# Residue replacements in a nanobody against a DksA/TraR-type zinc finger protein

## The starting design and how it sits

The target is a zinc finger DksA/TraR C4-type domain-containing protein from *Streptomyces pristinaespiralis*. The binder is a nanobody, a single antibody domain that reaches its target mainly through three loops, CDR1, CDR2 and CDR3. Structures and outcomes alike are computed, not measured: the binding effects are plausible, but they remain predictions. Numbering runs sequentially along each chain as shown, not by an antibody scheme.

Target sequence: MSLDAARSDSLPERLTAHEVGQRLQHERNSRLTQLEAIEQEGNDAPRELMIAQKTSIRRVLAEIDAAFVRLEAGGYGLCEECRRPIPVERLEILPYARCCVGCQRRTS

Starting design: QVQLQESGGGLVQAGGSLRLSCAASGSISSISIMGWYRQAPGKQREFVAISPLYASGVAGSVKGRFTISRDNAKNTVYLQMNSLEPEDTAVYYCNVKGLRNEYWGQGTQVTVSA

Here is the predicted structure of the unmutated complex.
């Protein structure tokens, strides 16, 4: 079953929805594994460091999850700030990017 | 090893509401991506709603009318469908994406009469 054609109108020519989905799942699984590993450490690390690490990972997971939503619901590959296409080279490195490099720097 | 059971479908007049439920049996994690898709006769299956752990969204054609939610303690995902239209008539399928596996329910019929 494939929904790629209905959601591909914003995708760069050389990326398919299937390829993007696989890359997003890989990034998601990596962060979920990292989060699980930190939770397995328990009392071995300083509490403030564990909180900071978990918070950082969950923030990235939220970005990845939002990218899954954009892939399914439409708008994947468009900068959320300026509405221009995100360069394909950026999406190939960072598939959950929501903004182009210029707009990302402004939103810090 | 995971089985999905949809419920809540049926016949409803235009403007009405239905709430679909999909309960997962077996080992399923709260990190799974849960969603709803639908297929009308003669058409391709289409996206309706998705709920990963930290986000959720619905297709543009149902935005404002449909809401997805999940109860991770019960391994259940819901689709609240309000202001139903005849175009919403379809078989609705529950979908769960785990780490390496994807599961589909058998579907529940929703029929919206004028």
């Amino acid at each position: 079953m494939s929904l790629d054609a209905a959601r591909s109108d914003s995708l760069p020519e050389r990326l398919t929805a299937h390829e993007v989905g696989q890359r997003l799942q890989h990034e998601r699984n990596s962060r979920l594994t990292q989060l699980e590993a930190i939770e397995q450490e328990g009392n071995d690390a300083p509490r403030e460091l564990m909180i900071a690490q978990k918070t950082s990972i969950r923030r990235v997971l939220a970005e990845i999850d939002a990218a899954f939503v954009r892939l399914e619901a439409g708008g994947y590959g468009l900068c959320e700030e300026c509405r221009r296409p995100i360069p394909v080279e950026r999406l190939e490195i960072l598939p959950y990017a929501r903004c182009c490099v210029g707009c990302q720097r402004r939103t810090s | 090893q995971v089985q999905l059971q949809e419920s809540g479908g049926g016949l409803v007049q235009a403007g009405g509401s239905l709430r679909l439920s999909c309960a997962a049996s077996g080992s399923i994690s709260s990190i799974s991506i849960m969603g709803w898709y639908r297929q009308a006769p003669g058409k391709q299956r289409e996206f309706v709603a998705i709920s990963p752990l930290y986000a959720s969204g619905v297709a543009g054609s149902v935005k404002g009318r449909f809401t997805i939610s999940r109860d991770n303690a019960k391994n259940t995902v819901y689709l609240q469908m309000n202001s139903l239209e005849p175009e919403d008539t379809a078989v609705y399928y529950c979908n769960v994406k785990g780490l390496r596996n994807e599961y589909w329910g058998q579907g529940t019929q929703v029929t919206v009469s004028a």

The modelled site is almost entirely helical. In CDR1, the binder's Ile31 makes a backbone hydrogen bond to the target's Arg28 and lies against Leu32, while Ile33 rests on Arg28 and Phe68. In CDR2, Ile50 meets Val69 and Glu72, Pro52 meets Asp65 and Val69, and Ala55 touches Asp65. Leu53 makes a backbone hydrogen bond to Asp65. Tyr54 spreads over Arg58, Leu61, Ala62 and Asp65, and its backbone also bonds to Asp65. In CDR3, Leu99 holds Asn29 by contact and by a backbone hydrogen bond. Two framework residues contribute: Tyr37 touches Leu3 and hydrogen-bonds to Glu72, and Phe47 lies against Glu72 and Ala73.

## P52A with Y54G

The first candidate carries two CDR2 replacements, P52A and Y54G. Its predicted affinity shows a plain loss, and the starting design remains the running best. Ala52 keeps the contact with the target's Asp65 but gives up Val69. Gly54 has no lasting contact, where Tyr54 had covered Arg58, Leu61, Ala62 and Asp65. The modelled pose also shifts, bringing Ile33 against Asp65 and Ala55 against Ala66 and Val69. A likely reason for the loss is that glycine has no side chain to replace the broad aromatic surface, though the pair does not separate the two effects.

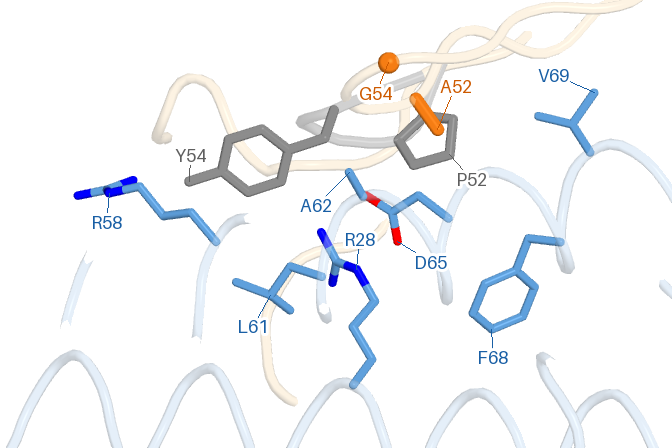
Close-up of P52A and Y54G, with the old side chains gray, the new ones orange and target residues including Arg58, Leu61, Ala62 and Asp65 blue. Only one of the repeated predictions is pictured each time, with dashes for its possible hydrogen bonds; the text counts only contacts that most of the models share.

## I50T with L53P

The next candidate changes CDR2 at two other places, I50T and L53P. On the target this is a probable wash, and the running best is unchanged. Thr50 still lies against the target's Val69 but leaves Glu72. Pro53 loses the backbone hydrogen bond that Leu53 made to Asp65 and only grazes Asp65 and Arg28. Threonine is smaller and more polar than isoleucine but branches at the same carbon, which may be why it is tolerated here. The hydrogen bond at position 53 also appears dispensable, at least in this pairing.

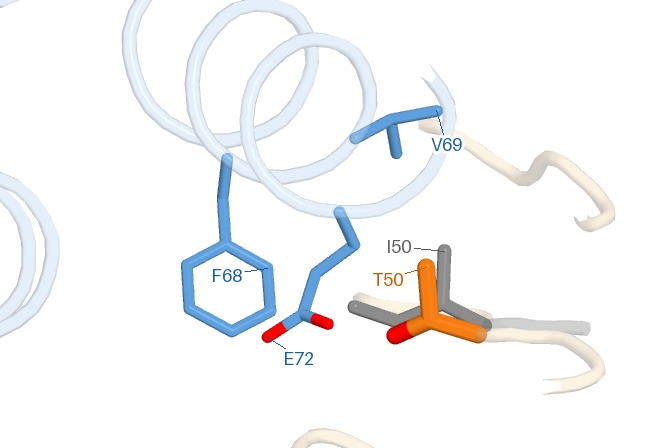
Close-up of I50T, with the target's Phe68, Val69 and Glu72.

## I33Y with L53F

This candidate joins a CDR1 replacement, I33Y, to L53F in CDR2. Applied to this binder, the pair is predicted to be strongly detrimental to binding the target, so it is not carried forward. The local contacts do not foretell this. Tyr33 keeps Ile33's contacts with the target's Arg28 and Phe68 and adds hydrogen bonds to Arg28 and Asp65, while Phe53 retains the backbone bond to Asp65. The cost appears in CDR3, where Leu99 loses its hold on Asn29. Perhaps the two larger aromatic side chains disturb how the loops sit together; the contacts cannot settle it.

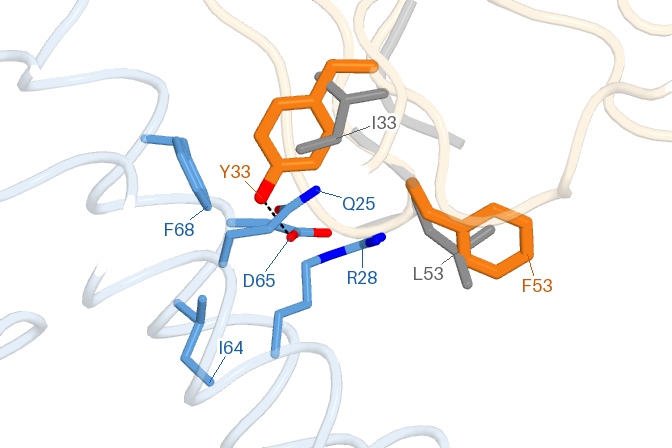
Close-up of I33Y and L53F, with the target's Gln25, Arg28, Ile64, Asp65 and Phe68.

## A55T with S56G

Here two small CDR2 residues change, A55T and S56G. The predicted affinity shows a plain loss, and the running best stays as it was. Thr55 keeps Ala55's contact with the target's Asp65 and adds Ala66. Gly56, like Ser56 before it, merely brushes Val69. Gly98 in CDR3 even gains a backbone hydrogen bond to Gln25. Nothing in these contacts explains the loss. One possibility is that glycine makes the loop more flexible, and so costlier to hold in place.

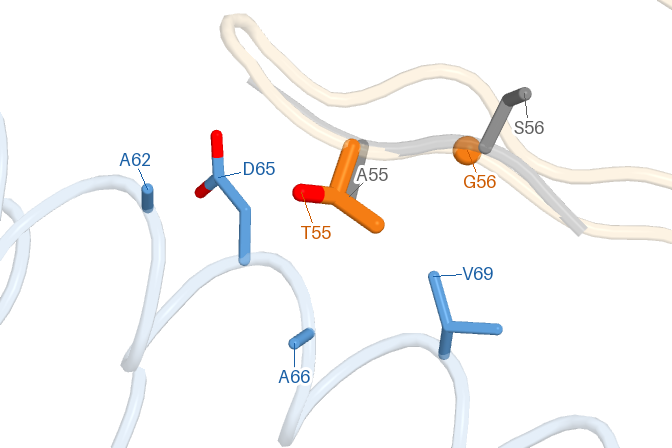
Close-up of A55T and S56G, with the target's Ala62, Asp65, Ala66 and Val69.

## I50P with G57Y

This candidate combines I50P and G57Y, both in CDR2. On the target it is a probable impairment, and a large one; neither replacement is kept. Ile50 had rested on the target's Val69 and Glu72, and Gly57 had made only marginal contact with Val69. The model gives no trustworthy placement for the variant, so new contacts cannot be read. Proline's rigid ring and tyrosine's bulk in place of a bare glycine could each plausibly upset the loop, and the pair does not say which matters more.

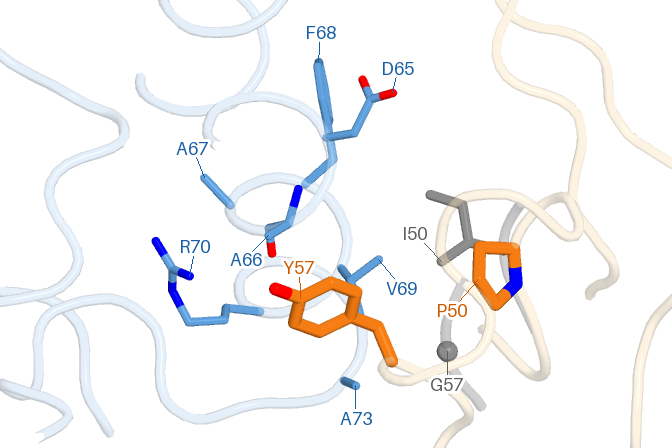
Close-up of I50P and G57Y, the variant laid onto the earlier design's pose, with target residues including Asp65, Phe68, Val69 and Ala73.

## L53I with G57I

Isoleucine enters CDR2 twice in this candidate, as L53I and G57I. Applied to this binder, the pair is predicted to be highly detrimental to binding the target, and the running best does not change. Leu53 had supplied a backbone hydrogen bond to the target's Asp65, and Gly57 had skimmed Val69. Again the modelled placement is too uncertain to assign new contacts. Leucine and isoleucine are alike in size and greasiness, so the bulk added at position 57 is the larger chemical change, but its share of the loss is not isolated.

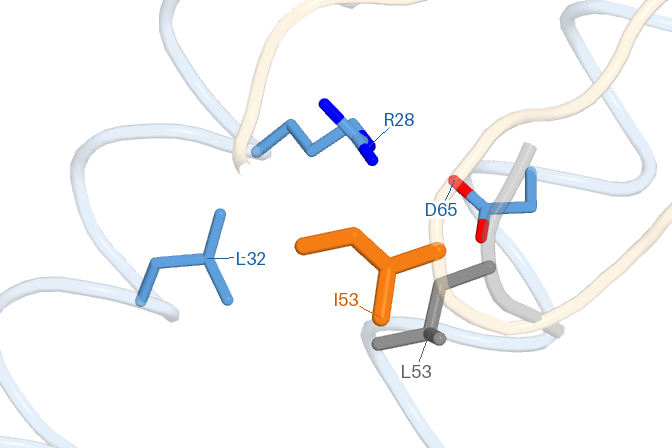
Close-up of L53I, with the target's Arg28, Leu32 and Asp65.

## I50Y with S56F

Two aromatic residues arrive in CDR2 with I50Y and S56F. The predicted affinity falls by a large margin, and both replacements are dropped. Ile50 had lain against the target's Val69 and Glu72, while Ser56 had only skirted Val69. The variant has no reliable modelled pose, so what the new rings touch is unknown. Both are much larger than the residues they replace, and crowding against the helix is a reasonable inference, not a demonstrated cause.

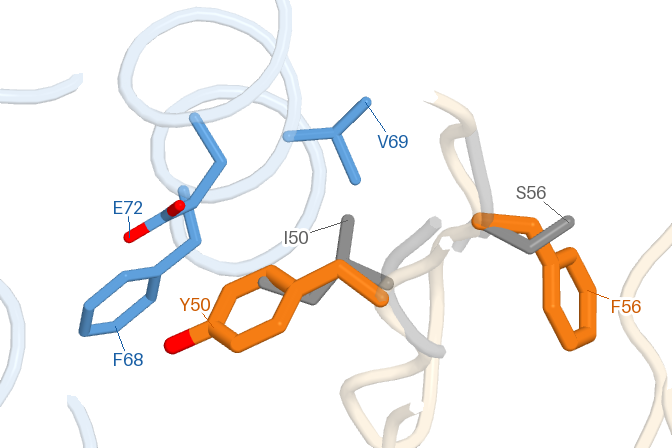
Close-up of I50Y and S56F, with the target's Phe68, Val69 and Glu72.

## I31H with P52A

This candidate pairs I31H in CDR1 with P52A in CDR2. On the target it is a probable improvement, a plain one, and both replacements are carried forward into a new running best. His31 preserves what Ile31 did, a backbone hydrogen bond to the target's Arg28 and contact with Leu32. Ala52 keeps Asp65 and gives up Val69, as it did beside Y54G. Gly98 gains a backbone hydrogen bond to Gln25. That bond may help, but it also appears in the weaker A55T, S56G candidate, so the contacts do not fully explain the gain. Nor can it be credited to either replacement alone.

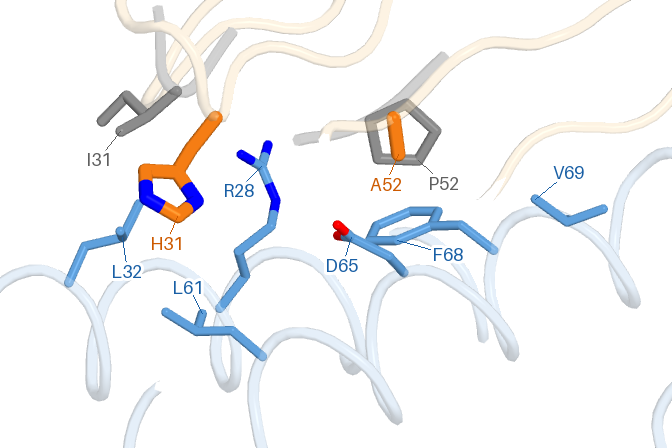
Close-up of I31H and P52A, with the target's Arg28, Leu32, Leu61, Asp65, Phe68 and Val69.

## H31Y with Y54D

Starting now from the design with His31 and Ala52, this candidate makes H31Y and Y54D. Applied to this binder, the pair is predicted to be severely detrimental to binding the target, and the running best holds. Tyr31 keeps the backbone bond to the target's Arg28 and the contact with Leu32, then adds Leu35 and Arg58, including a hydrogen bond to Arg58. Asp54, however, only grazes Arg58 and Ala62, where Tyr54 had engaged Leu61, Ala62 and Asp65. Backbone bonds from Leu53 to Asp65 and Gly98 to Gln25 vanish, as does Tyr37's contact with Glu72. Aspartate is small and shares Asp65's negative charge, which probably makes it a poor substitute.

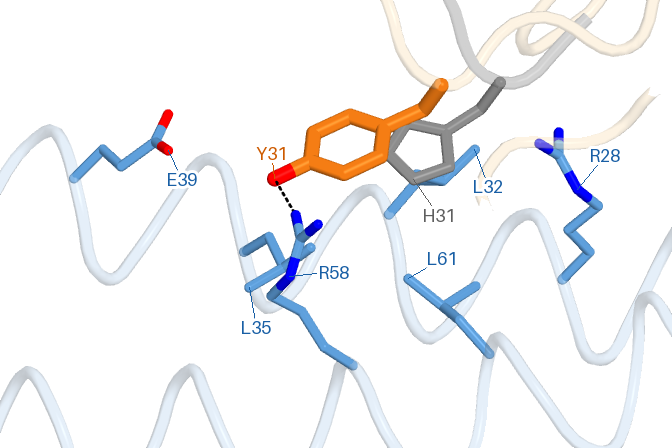
Close-up of H31Y, with target residues including Arg28, Leu32, Leu35 and Arg58.

## I50L with Y54K

This candidate replaces two CDR2 residues, I50L and Y54K. Its predicted affinity shows a large loss, and neither replacement is retained. Leu50 still meets the target's Val69 and Glu72 but misses Phe68, which Ile50 touches in the running best. Lys54 merely brushes Ala62, losing Leu61 and both forms of contact with Asp65. Leu53's backbone bond to Asp65 and Ala55's contact there go too, while Ile33 newly reaches Asp65. Lysine's charge is opposite to that of Asp65, yet no salt bridge is modelled; charge apparently does not make up for the lost aromatic surface.

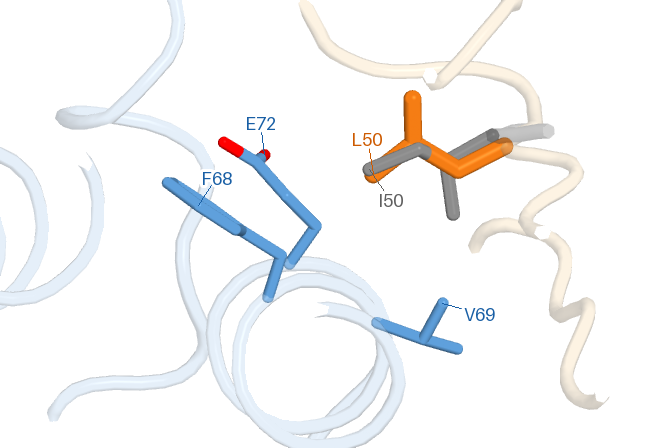
Close-up of I50L, with the target's Phe68, Val69 and Glu72.

## S32E with L53P

Here S32E in CDR1 accompanies L53P in CDR2. On the target the pair is a probable wash, so the running best stays in place. Ser32 had only grazed the target's Arg28, and Glu32 makes no lasting contact, despite a charge that could in principle attract that arginine. Pro53 again gives up the backbone bond to Asp65 and sits only lightly near Arg28 and Asp65. Gly98 loses its bond to Gln25, while Tyr54 gains Arg58. As beside I50T, proline at 53 is tolerated, which suggests that the lost hydrogen bond carries little weight.

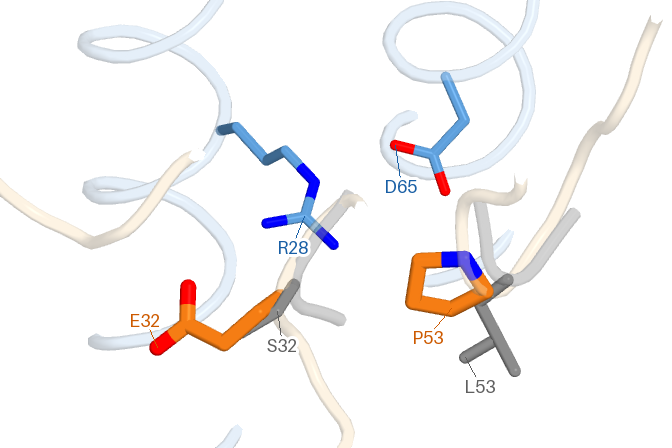
Close-up of S32E and L53P, with the target's Arg28 and Asp65.

## Y54D with R100N

Y54D returns, now alongside R100N in CDR3. Applied to this binder, the pair is predicted to be profoundly detrimental to binding the target, and the running best is untouched. Asn100 hydrogen-bonds to the target's Asn29, whereas Arg100 had only brushed Gln25. Asp54 meanwhile makes slight contact with Ala62 alone. Leu53's backbone bond to Asp65 is lost, with Tyr37's contact with Glu72; Ala55 trades Asp65 for Val69. Aspartate accompanies a large loss with either partner, consistent with its small size and its unfavorable charge beside Asp65.

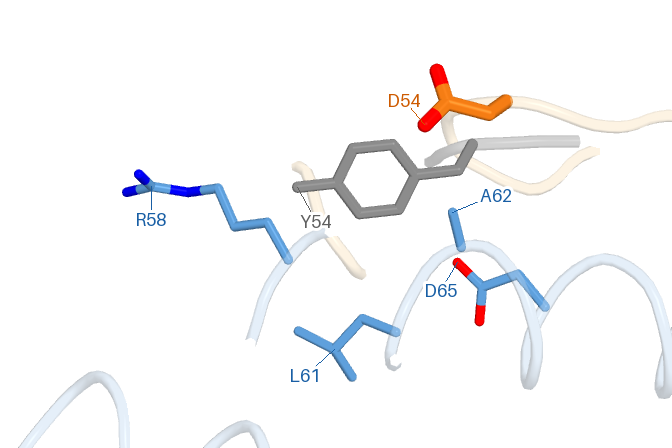
Close-up of Y54D, with the target's Arg58, Leu61, Ala62 and Asp65.

## G98Q with L99V

Two neighbors in CDR3 change in this candidate, G98Q and L99V. The predicted affinity shows a plain loss, and the replacements are set aside. Gln98 keeps Gly98's backbone bond to the target's Gln25. Val99 still contacts and bonds to Asn29 but loses the backbone bond that Leu99 also makes to Gln25. Elsewhere, Tyr54 gains Arg58 and Tyr37 loses its contact with Glu72. Valine's shorter side chain may fill the space near Asn29 less well, though G98Q could contribute.

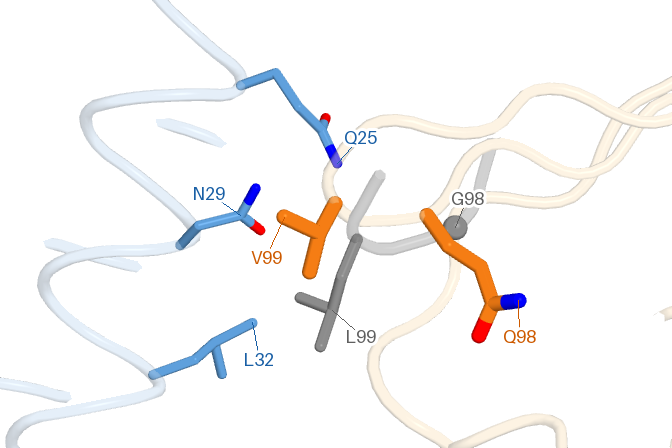
Close-up of G98Q and L99V, with the target's Gln25, Asn29 and Leu32.

## L99K with R100S

This candidate makes L99K and R100S, again in CDR3. On the target it is a probable wash, and the running best remains. Lys99 keeps all of Leu99's contacts with the target's Gln25 and Asn29, then adds Thr33, through contact and a hydrogen bond, and a salt bridge with Glu36. Ser100 only grazes Asn29, much as Arg100 had grazed Gln25. The added polar contacts bring no predicted gain, perhaps because pulling charged groups away from water offsets their benefit.

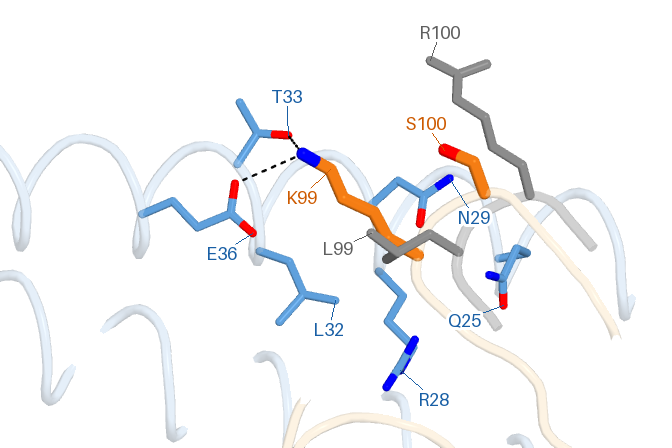
Close-up of L99K and R100S, with target residues including Gln25, Asn29, Thr33 and Glu36.

## G57M with G98H

Two glycines are replaced in this candidate, G57M in CDR2 and G98H in CDR3. Applied to this binder, the pair is predicted to be markedly detrimental to binding the target, and it goes no further. Met57 lies against the target's Val69 and Ala73, more than Gly57 managed. His98 only skims Gln25, losing Gly98's backbone bond, and Tyr37 no longer touches Glu72, though Tyr54 gains Arg58. Added greasy contact evidently does not rescue the candidate; side chains at two formerly bare positions may force the loops out of shape.

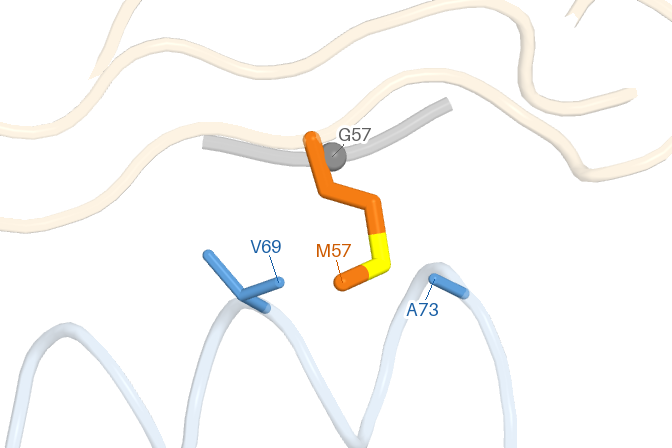
Close-up of G57M, with the target's Val69 and Ala73.

## A52R with L99I

This candidate combines A52R in CDR2 with L99I in CDR3. Its predicted affinity shows a plain loss, and the running best survives. Arg52 touches the target's Asp65 and Phe68 and forms a salt bridge with Glu72, but also lies near the like-charged Arg28. Ile99 has no lasting contact, where Leu99 had held Gln25 and Asn29. The pose shifts, costing His31's backbone bond to Arg28 and Ile33's contacts with Arg28 and Phe68. Arginine is far larger than alanine, so making room for it may drive the shift, though L99I cannot be excluded.

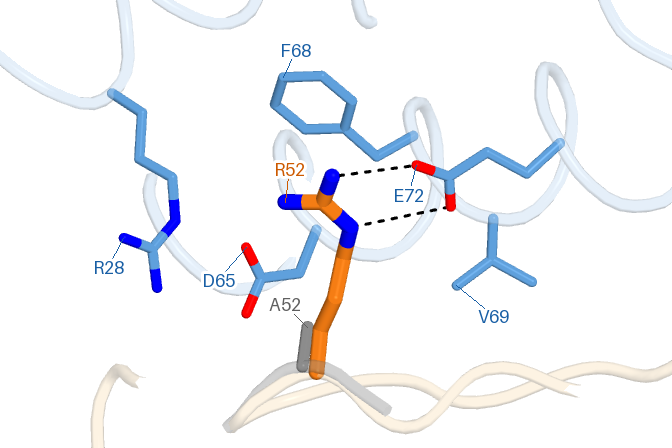
Close-up of A52R, with the target's Arg28, Asp65, Phe68, Val69 and Glu72.

## K97L with L99M

Two CDR3 residues change here, K97L and L99M. On the target the pair is a probable improvement, a plain one, and both replacements join His31 and Ala52 in the running best. Lys97 had only grazed the target's Arg28 and Glu72; Leu97 lies against Gln25 and Phe68 and makes a backbone hydrogen bond to Arg28. Met99 keeps Leu99's contacts with Gln25 and Asn29 and adds Leu32. A neutral, greasy leucine probably suits Phe68 better than lysine does, and it removes a positive charge near Arg28. The split of credit between the two remains open.

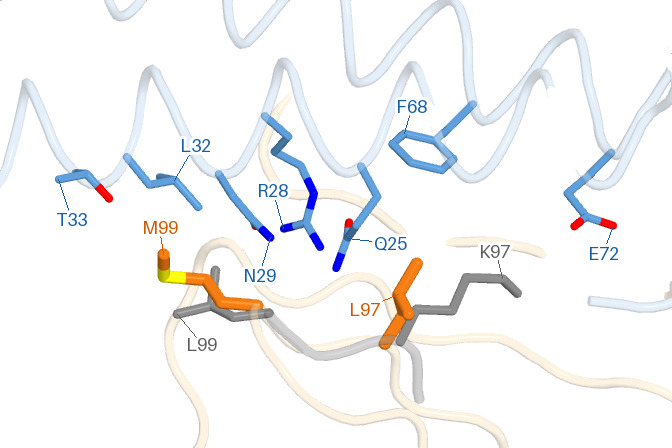
Close-up of K97L and L99M, with target residues including Gln25, Arg28, Asn29, Leu32 and Phe68.

## The final design

The overall best is the last running best, which differs from the start by I31H, P52A, K97L and L99M. Its predicted affinity is plainly better than that of the starting design, and its interface is modelled with confidence.

Final design: QVQLQESGGGLVQAGGSLRLSCAASGSISSHSIMGWYRQAPGKQREFVAISALYASGVAGSVKGRFTISRDNAKNTVYLQMNSLEPEDTAVYYCNVLGMRNEYWGQGTQVTVSA

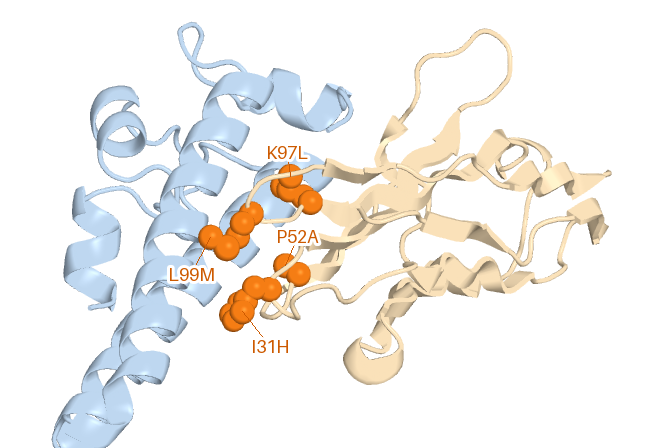
The whole final complex, with the target pale blue, the binder pale orange and the side chains that differ from the start shown as orange spheres.

## What this target wants from a binder

The predictions favor a nanobody that lays mostly greasy and aromatic side chains along the target's helices, with backbone hydrogen bonds at the edges. Tyr54 is the clearest anchor, set against Leu61, Ala62 and Asp65. Glycine, aspartate and lysine there all accompany losses, so the position seems to need an aromatic side chain, not merely a charge.

Position 50, facing Phe68, Val69 and Glu72, favors isoleucine. Threonine passes in its one pairing, while proline, tyrosine and leucine all appear in candidates with large losses. Position 57 is best left as glycine: tyrosine, isoleucine and methionine each coincide with a large loss, though always beside another replacement. Position 53 accepts proline in two pairings, so its backbone bond to Asp65 looks helpful at most.

In CDR3, a greasy leucine at 97 suits the surface around Phe68, and position 99 favors a long, unbranched side chain. Methionine belongs to the improved pair and lysine holds level, whereas valine and isoleucine accompany losses. Glycine at 98 also looks worth keeping. Small alanine at 52 and histidine at 31 arrive together in an improved candidate, so their separate worth is unknown.

What to avoid is bulk in the tight parts of CDR2, charge in place of Tyr54, and trust in contacts alone. Several candidates gain hydrogen bonds or salt bridges yet are predicted to bind no better, or worse.